The target was a MarR-family DNA-binding transcriptional regulator from Corynebacterium, possibly a single domain of it.

Target sequence: MLLKRVRGARITRQLDLTFNESLVLSTIRDNPGITSGDIAEHLQSDKSTISRQLATLHTRGYVDKRKRDGNHRINDLALTSAGARALEQADDTWIRLTEAQLEGWTQREKDDFLALLRKFNAPR

Starting binder: MSEEQKLLNALKKAVHIASNPKASKETVRKAIDDAIDALEKAVKSDPDSSKYIGAAIIIARDRIKLRS

Co-folded model of the target and the binder:
Amino acid sequence: MLLKRVRGARITRQLDLTFNESLVLSTIRDNPGITSGDIAEHLQSDKSTISRQLATLHTRGYVDKRKRDGNHRINDLALTSAGARALEQADDTWIRLTEAQLEGWTQREKDDFLALLRKFNAPR
Amino acid sequence: MSEEQKLLNALKKAVHIASNPKASKETVRKAIDDAIDALEKAVKSDPDSSKYIGAAIIIARDRIKLRS
């Protein structure tokens, strides 16, 4: 029990970004000029939650913000070089963690799982 | 943007939406379908992309929790 908690904590401490923070950065990278309101709509998330995440990312130096015409809203968002590097590292870590979920699976088992997930996801 | 990056973004969005209690059932269903489509397409083009199927496990777990 303790060893598993320590291992999990080490993995978490090695990430500069949470999963949701990495998703926000990805959204900005993929949608140049996106506003905070558009991010909230895109991700189906509360605007206050997105605003808090953006403030944190800005403080860490991962996102640049620009005001439009004296407005204090965050309207023009872009990744800094540091933000782009942090995103790449977080994504690489996330890929490794998700790949580990499949340790010992055959390709047939992976394909079968996807087919069953689609069947489960179908409208009732 | 690379094909791998497009796949990864679709998967991350699906994980997020599938775990989001405010997303509509139709939005969740579409996000999961799009992720599955992206995975199947990627694996067909490059078998090494099967390493990303682990994200589908996360999506399935989160969908079950929210749909209960």
């Amino acid at each position: 029990m303790l060893l598993k908690r320590v291992r999990g904590a080490r993995i978490t401490r090695q990430l500069d970004l949470t999963f949701n923070e990495s998703l926000v950065l990805s959204t900005i990278r993929d949608n140049p000029g996106i506003t905070s309101g558009d991010i909230a709509e895109h991700l189906q998330s509360d605007k206050s939650t997105i605003s808090r995440q953006l403030a944190t990312l800005h403080t860490r130096g991962y996102v640049d913000k620009r005001k439009r015409d004296g407005n204090h809203r965050i309207n023009d968002l872009a990744l800094t070089s540091a933000g782009a590097r942090a995103l790449e590292q977080a994504d690489d870590t996330w890929i490794r963690l998700t790949e580990a979920q499949l340790e010992g699976w055959t390709q047939r088992e992976k394909d079968d799982f996807l087919a069953l997930l689609r069947k489960f996801n179908a409208p009732r | 943007m690379s094909e791998e990056q497009k796949l990864l973004n679709a998967l991350k969005k699906a994980v997020h939406i599938a775990s989001n209690p405010k997303a509509s059932k139709e939005t969740v269903r579409k996000a999961i379908d799009d992720a599955i489509d992206a995975l199947e397409k990627a694996v067909k083009s490059d078998p090494d992309s099967s390493k990303y199927i682990g994200a589908a496990i996360i999506i399935a777990r989160d969908r079950i929790k929210l749909r209960s």

Nothing was measured: every structure and every effect on binding came from a model's predictions.

## Mutant 1

Think of leucine 39 to methionine with serine 50 to threonine as a large predicted downgrade to binding. Met39 still lay against target Leu114. Thr50, in the binder's third helix, traded a hydrogen bond to target Gln107 for one to Lys110 and contact with Leu102. The binder's first helix also lost some contact with target Trp94. Neither substitution could be blamed individually.

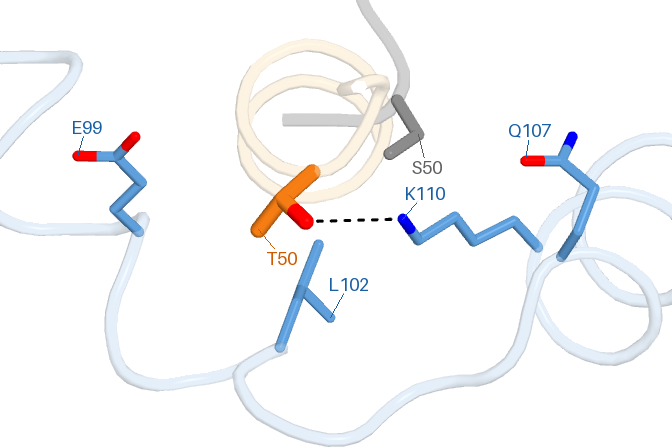
Serine 50 to threonine near target Leu102, Gln107 and Lys110, with the old side chain gray, the new one orange and target residues blue. These views use one predicted model apiece and draw its polar contacts as dashes; the text follows the consensus of the predictions, so the two can differ.

## Mutant 2

The binder was modified through lysine 12 to tyrosine, and its predicted affinity fell sharply. Both side chains reached from the first helix to target Phe19, Ser22, Leu23 and Trp94. Tyrosine, however, replaced a salt bridge to target Asp91 with a hydrogen bond and gave up hydrogen bonds to Ser22 and Ser26. In this setting, the ring apparently did not repay those losses.

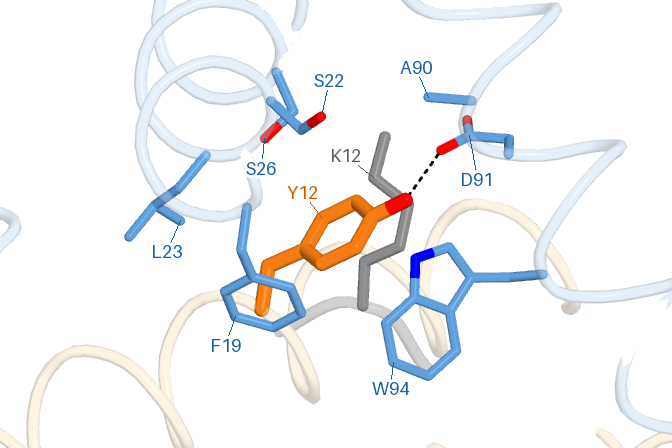
Lysine 12 to tyrosine among target Phe19, Ser22, Leu23, Ser26, Asp91 and Trp94.

## Mutant 3

Given isoleucine 57 to leucine, the mutant was expected to roughly equal the template, the best design so far, in binding. This third-helix position kept target Gln101, Leu102 and Phe113 while losing Trp105, suggesting that either hydrophobic shape would serve. The template stayed unchanged.

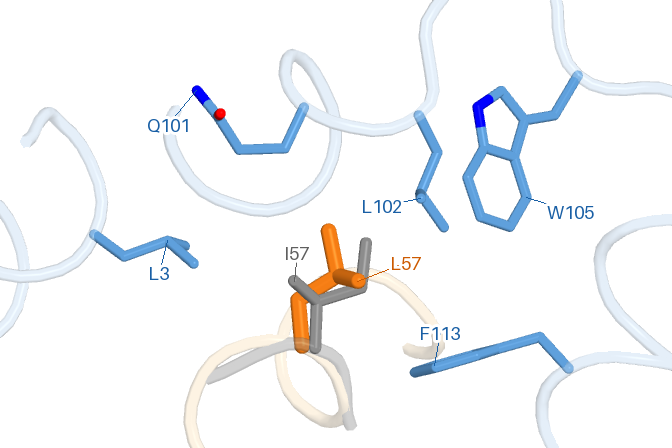
Isoleucine 57 to leucine beside target Gln101, Leu102, Trp105 and Phe113.

## Mutant 4

The predicted effect of leucine 8 to methionine with lysine 12 to tyrosine was favorable. Met8 kept leucine's contacts with target Asp91, Trp94 and Ile95. Tyr12 sat much as in mutant 2, but now also rested against target Ser26. The binder shifted, its Glu4 reaching target Ile95 and its Asn9 hydrogen-bonding to Thr27 instead of Asp30.

Only Met8 separated this design from mutant 2, so flexible methionine may have made room for the nearby ring. Both substitutions entered the template.

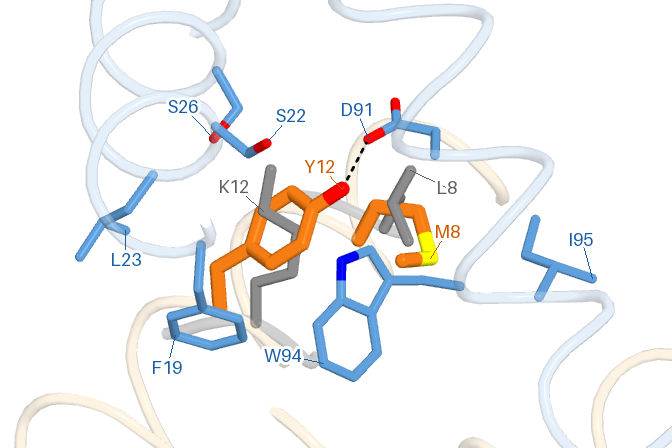
Leucine 8 to methionine and lysine 12 to tyrosine near target Phe19, Asp91, Trp94 and Ile95, with the old binder laid onto the new pose.

## Mutant 5

Think of tyrosine 12 to asparagine with tyrosine 52 to glutamate as a severe predicted downgrade. The model could not place this binder reliably. Short, polar asparagine probably could not cover target Phe19, Leu23 and Trp94, but the loss of Tyr52, which had only grazed target Leu114, may also have mattered.

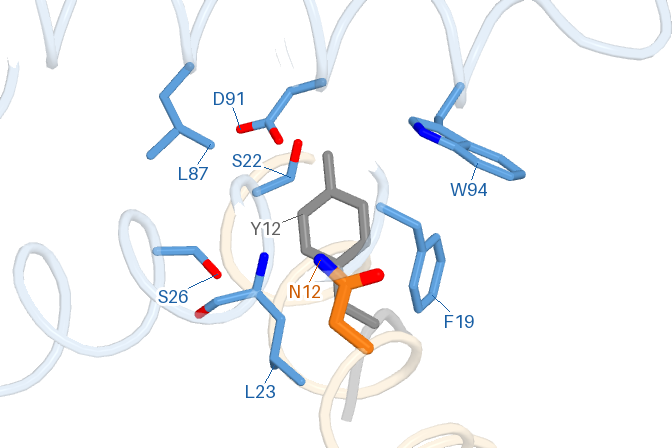
Tyrosine 12 to asparagine, laid onto the earlier pose near target Phe19, Leu23 and Trp94.

## Mutant 6

With threonine 27 to serine and serine 49 to valine, predicted affinity fell steeply. Faint contacts became firmer: Ser27 hydrogen-bonded to target Gln44, and Val49 leaned on target Leu114. But binder Ser50 lost its hydrogen bond to target Gln107, and binder Asp48 approached the like-charged target Glu99, possibly outweighing the gains.

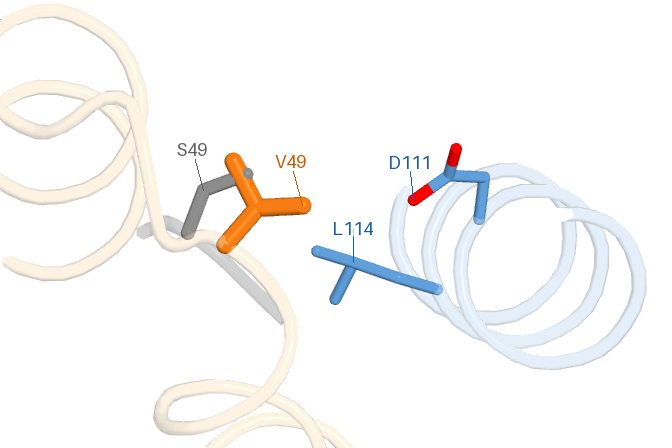
Serine 49 to valine beside target Asp111 and Leu114.

## Mutant 7

Given leucine 39 to phenylalanine and tyrosine 52 to isoleucine, the mutant was expected to fall far short of the template. No trustworthy binding arrangement emerged. The original residues had only brushed target Asn121 and Leu114, respectively, so disturbed packing within the binder was one possible cause.

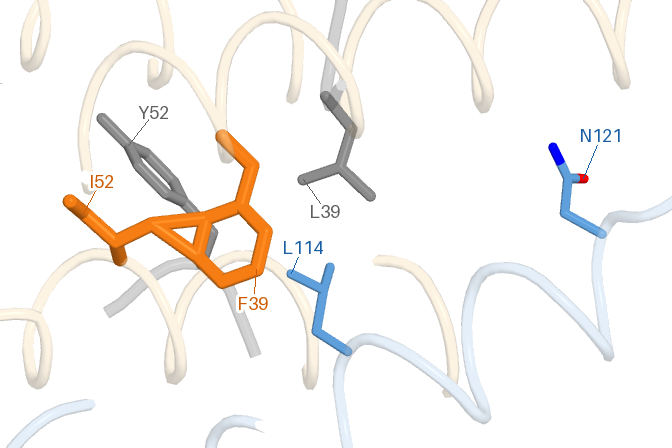
Leucine 39 to phenylalanine and tyrosine 52 to isoleucine, with target Leu114 and Asn121.

## Mutant 8

The computed effect of tyrosine 52 to phenylalanine was strongly detrimental. Either ring merely skimmed target Leu114, so direct contacts did not explain the cost of removing a hydroxyl. Elsewhere, binder Lys51 left target Ile95, and binder Glu4 neared the similarly negative target Asp92.

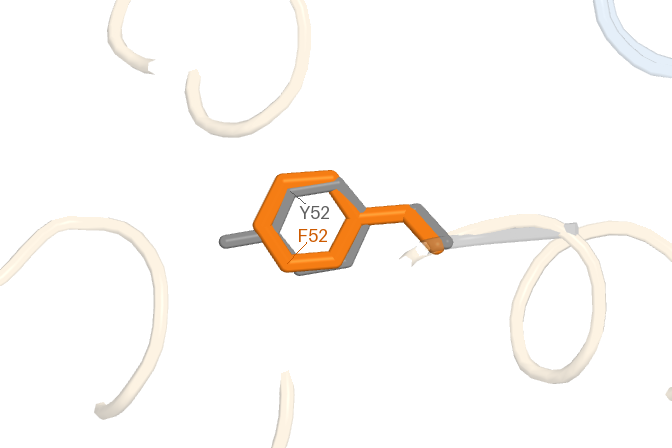
Tyrosine 52 to phenylalanine, with no target residue close enough to draw.

## Mutant 9

Think of lysine 6 to arginine as a major downgrade in modelled binding. This first-helix position kept its positive charge and its glancing contact with target Asp30. The contacts offered no explanation.

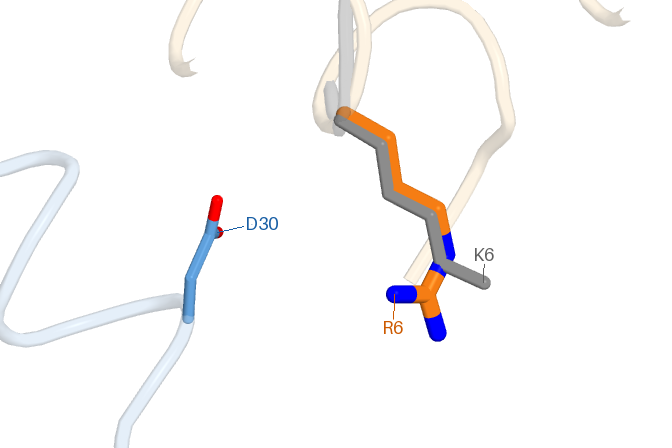
Lysine 6 to arginine near target Asp30.

## Mutant 10

The binder was modified through methionine 1 to proline, and its predicted affinity rose. Methionine had touched target Arg29 and Asp30, whereas proline kept only Asp30. A stiffer lead-in to the first helix may have helped, since no contact was gained. Pro1 joined the template.

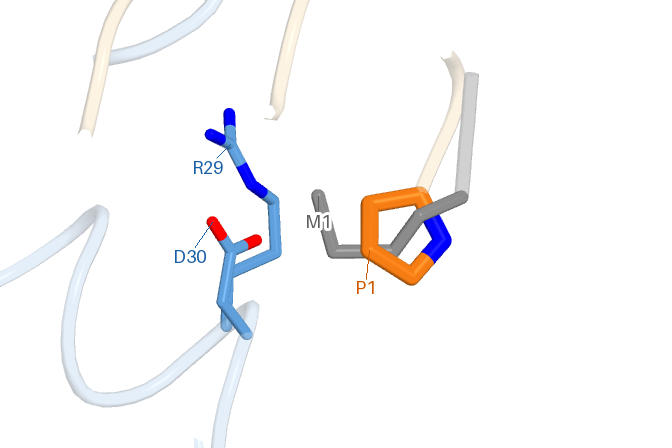
Methionine 1 to proline beside target Arg29 and Asp30.

## Mutant 11

Given glutamate 4 to leucine and methionine 8 to lysine, the mutant was expected to bind less well than the template. Leu4 let go of target Ile95. Lys8 left target Asp91, Trp94 and Ile95 for a salt bridge with Asp92, while binder Tyr12 lost its hydrogen bond to Asp91. The new charge pair seemed a poor exchange for that packing.

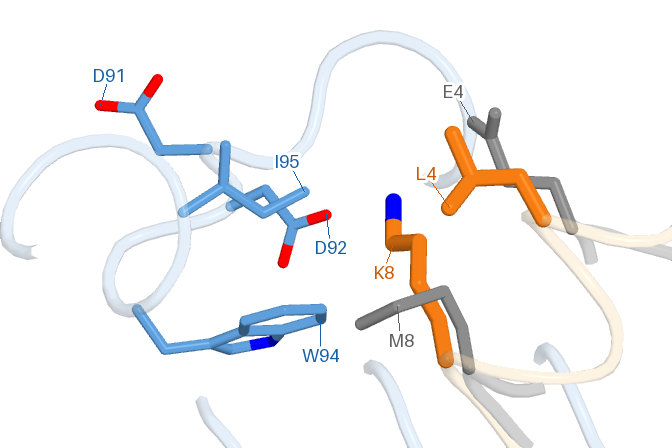
Glutamate 4 to leucine and methionine 8 to lysine near target Asp91, Asp92, Trp94 and Ile95.

## Mutant 12

The predicted effect of isoleucine 36 to glutamine was essentially neutral. From the second helix, its amide added a hydrogen bond to target Asn121, but binder Ser50 and Arg63 lost theirs to target Gln107 and the Phe120 backbone. Gains and losses perhaps cancelled, and the template kept isoleucine.

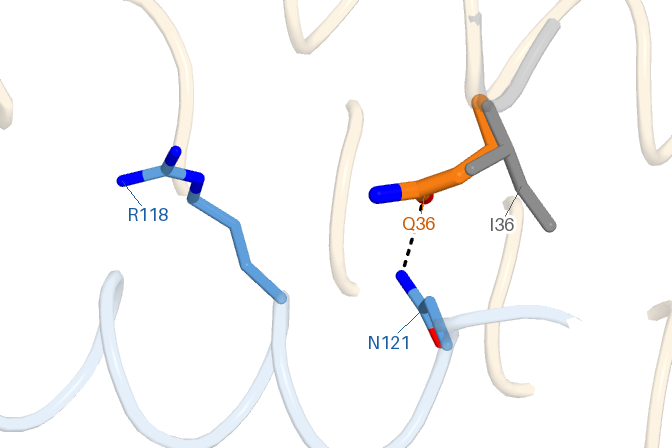
Isoleucine 36 to glutamine near target Arg118 and Asn121.

## Mutant 13

Think of arginine 61 to tyrosine as a steep predicted downgrade. Arginine had hardly reached target Leu3, while tyrosine settled against target Met1. Chain ends are often mobile and may make poor anchors, but the contacts left so large a loss unexplained.

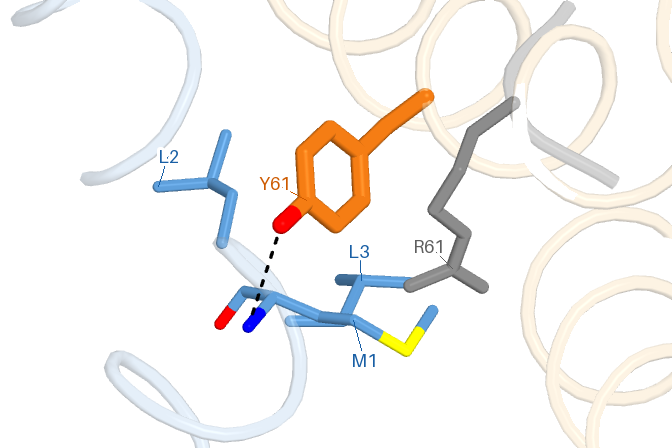
Arginine 61 to tyrosine near target Met1, Leu2 and Leu3.

## Mutant 14

With leucine 11 to tyrosine and glutamate 40 to histidine, computed affinity dropped sharply. Tyr11 only brushed target Phe19 and Thr98. His40 still touched target Arg118 but lacked the negative charge for glutamate's salt bridge. Binder Met8 also lost target Trp94, so either substitution could have contributed.

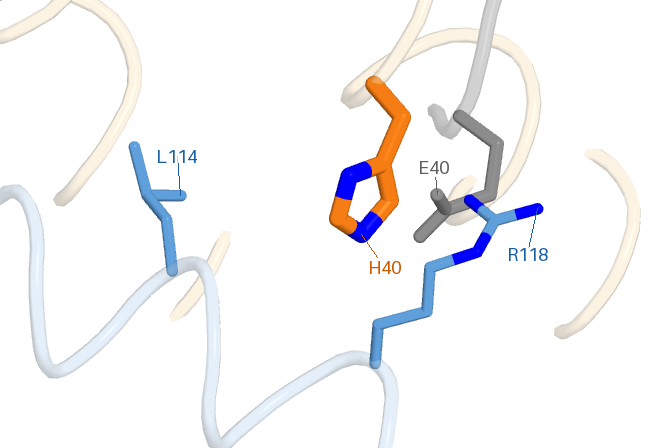
Glutamate 40 to histidine beside target Leu114 and Arg118.

## Mutant 15

Given glutamine 5 to arginine and isoleucine 58 to phenylalanine, the mutant was expected to bind far less well than the template. Arg5 lost a backbone hydrogen bond to target Arg29 and brought like charges together. Phe58 moved from target Leu3 to Phe19, Trp94 and Thr98. Repulsion or crowding could have been responsible.

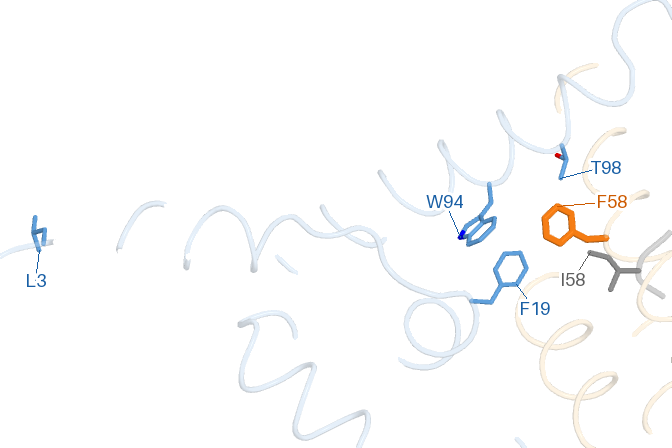
Isoleucine 58 to phenylalanine among target Leu3, Phe19, Trp94 and Thr98.

## Mutant 16

The modelled effect of proline 1 to lysine with tyrosine 12 to leucine was about neutral. Lys1 lost target Asp30. Leu12 retained target Phe19, Ser22 and Leu23 but gave up Ser26, Asp91 and Trp94. Binder Leu11 and His16 picked up target Trp94 and Phe19, respectively, perhaps compensating. Neither substitution was kept.

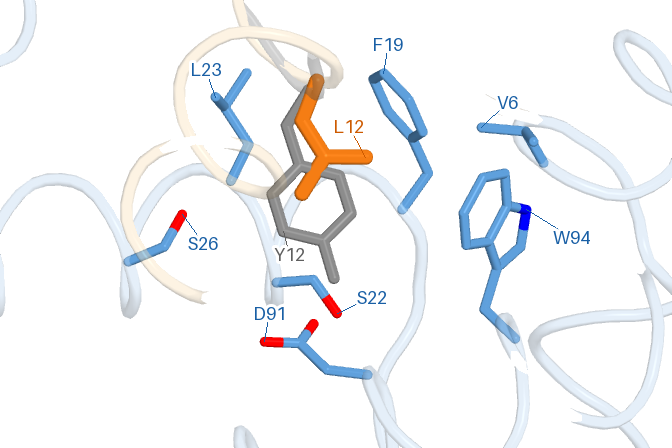
Tyrosine 12 to leucine near target Phe19, Ser22, Leu23 and Trp94.

## Mutant 17

Think of tyrosine 12 to valine as a large downgrade in predicted binding. The model found no convincing placement for the binder. Valine is shorter than leucine and less suited to helices, so it probably could not fill the site at target Phe19 and Leu23.

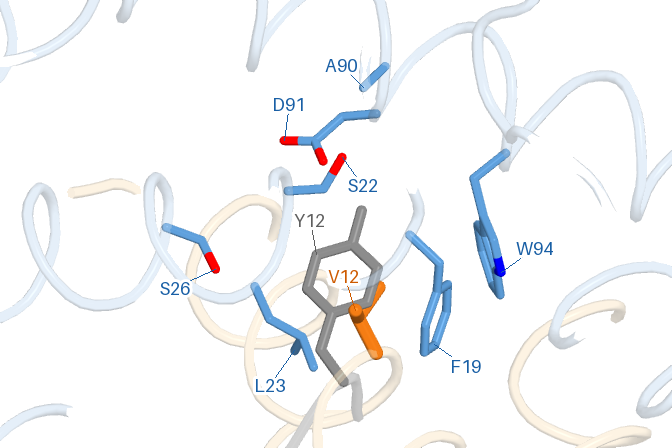
Tyrosine 12 to valine near target Phe19, Leu23 and Trp94.

## What the predictions favored

The best design was mutant 10, carrying Pro1, Met8 and Tyr12. It was predicted to bind far better than the starting binder, with a confidently modelled interface.

Final binder: PSEEQKLMNALYKAVHIASNPKASKETVRKAIDDAIDALEKAVKSDPDSSKYIGAAIIIARDRIKLRS

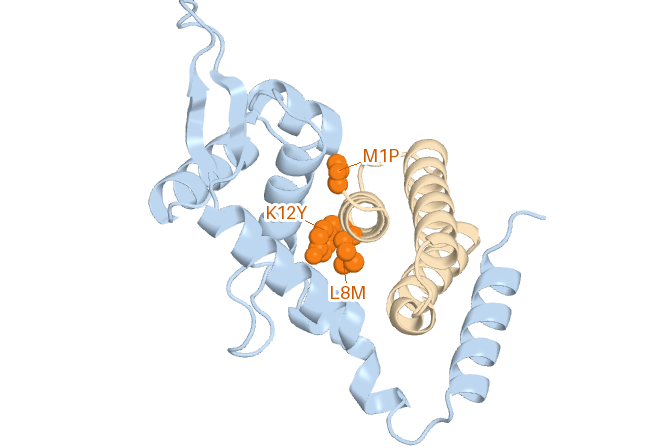
The final complex, with the target pale blue, the binder pale orange and side chains that differ from the start as orange spheres.

In the first helix, the predictions favored proline at the start, methionine at 8 against target Trp94 and Ile95, and a side chain at 12 long enough to cover target Phe19 and Leu23. Tyrosine helped there only alongside Met8, and leucine was tolerated in a paired substitution. Binder His16, never varied, hydrogen-bonded to target Leu43 and Ser45.

The other helices offered acidic Glu40 to target Arg118, small polar Ser50 to Gln107, and hydrophobic Ile53 and Ile57 to the patch around Phe113. Position 57 also accepted leucine, and position 36 accepted glutamine.

The predictions argued against short side chains at binder position 12 and, less certainly because the substitutions were paired, positive charge at 5 or 8. They also favored keeping binder Lys6, Tyr52 and Arg61, whose replacements were costly even though these residues scarcely met the target.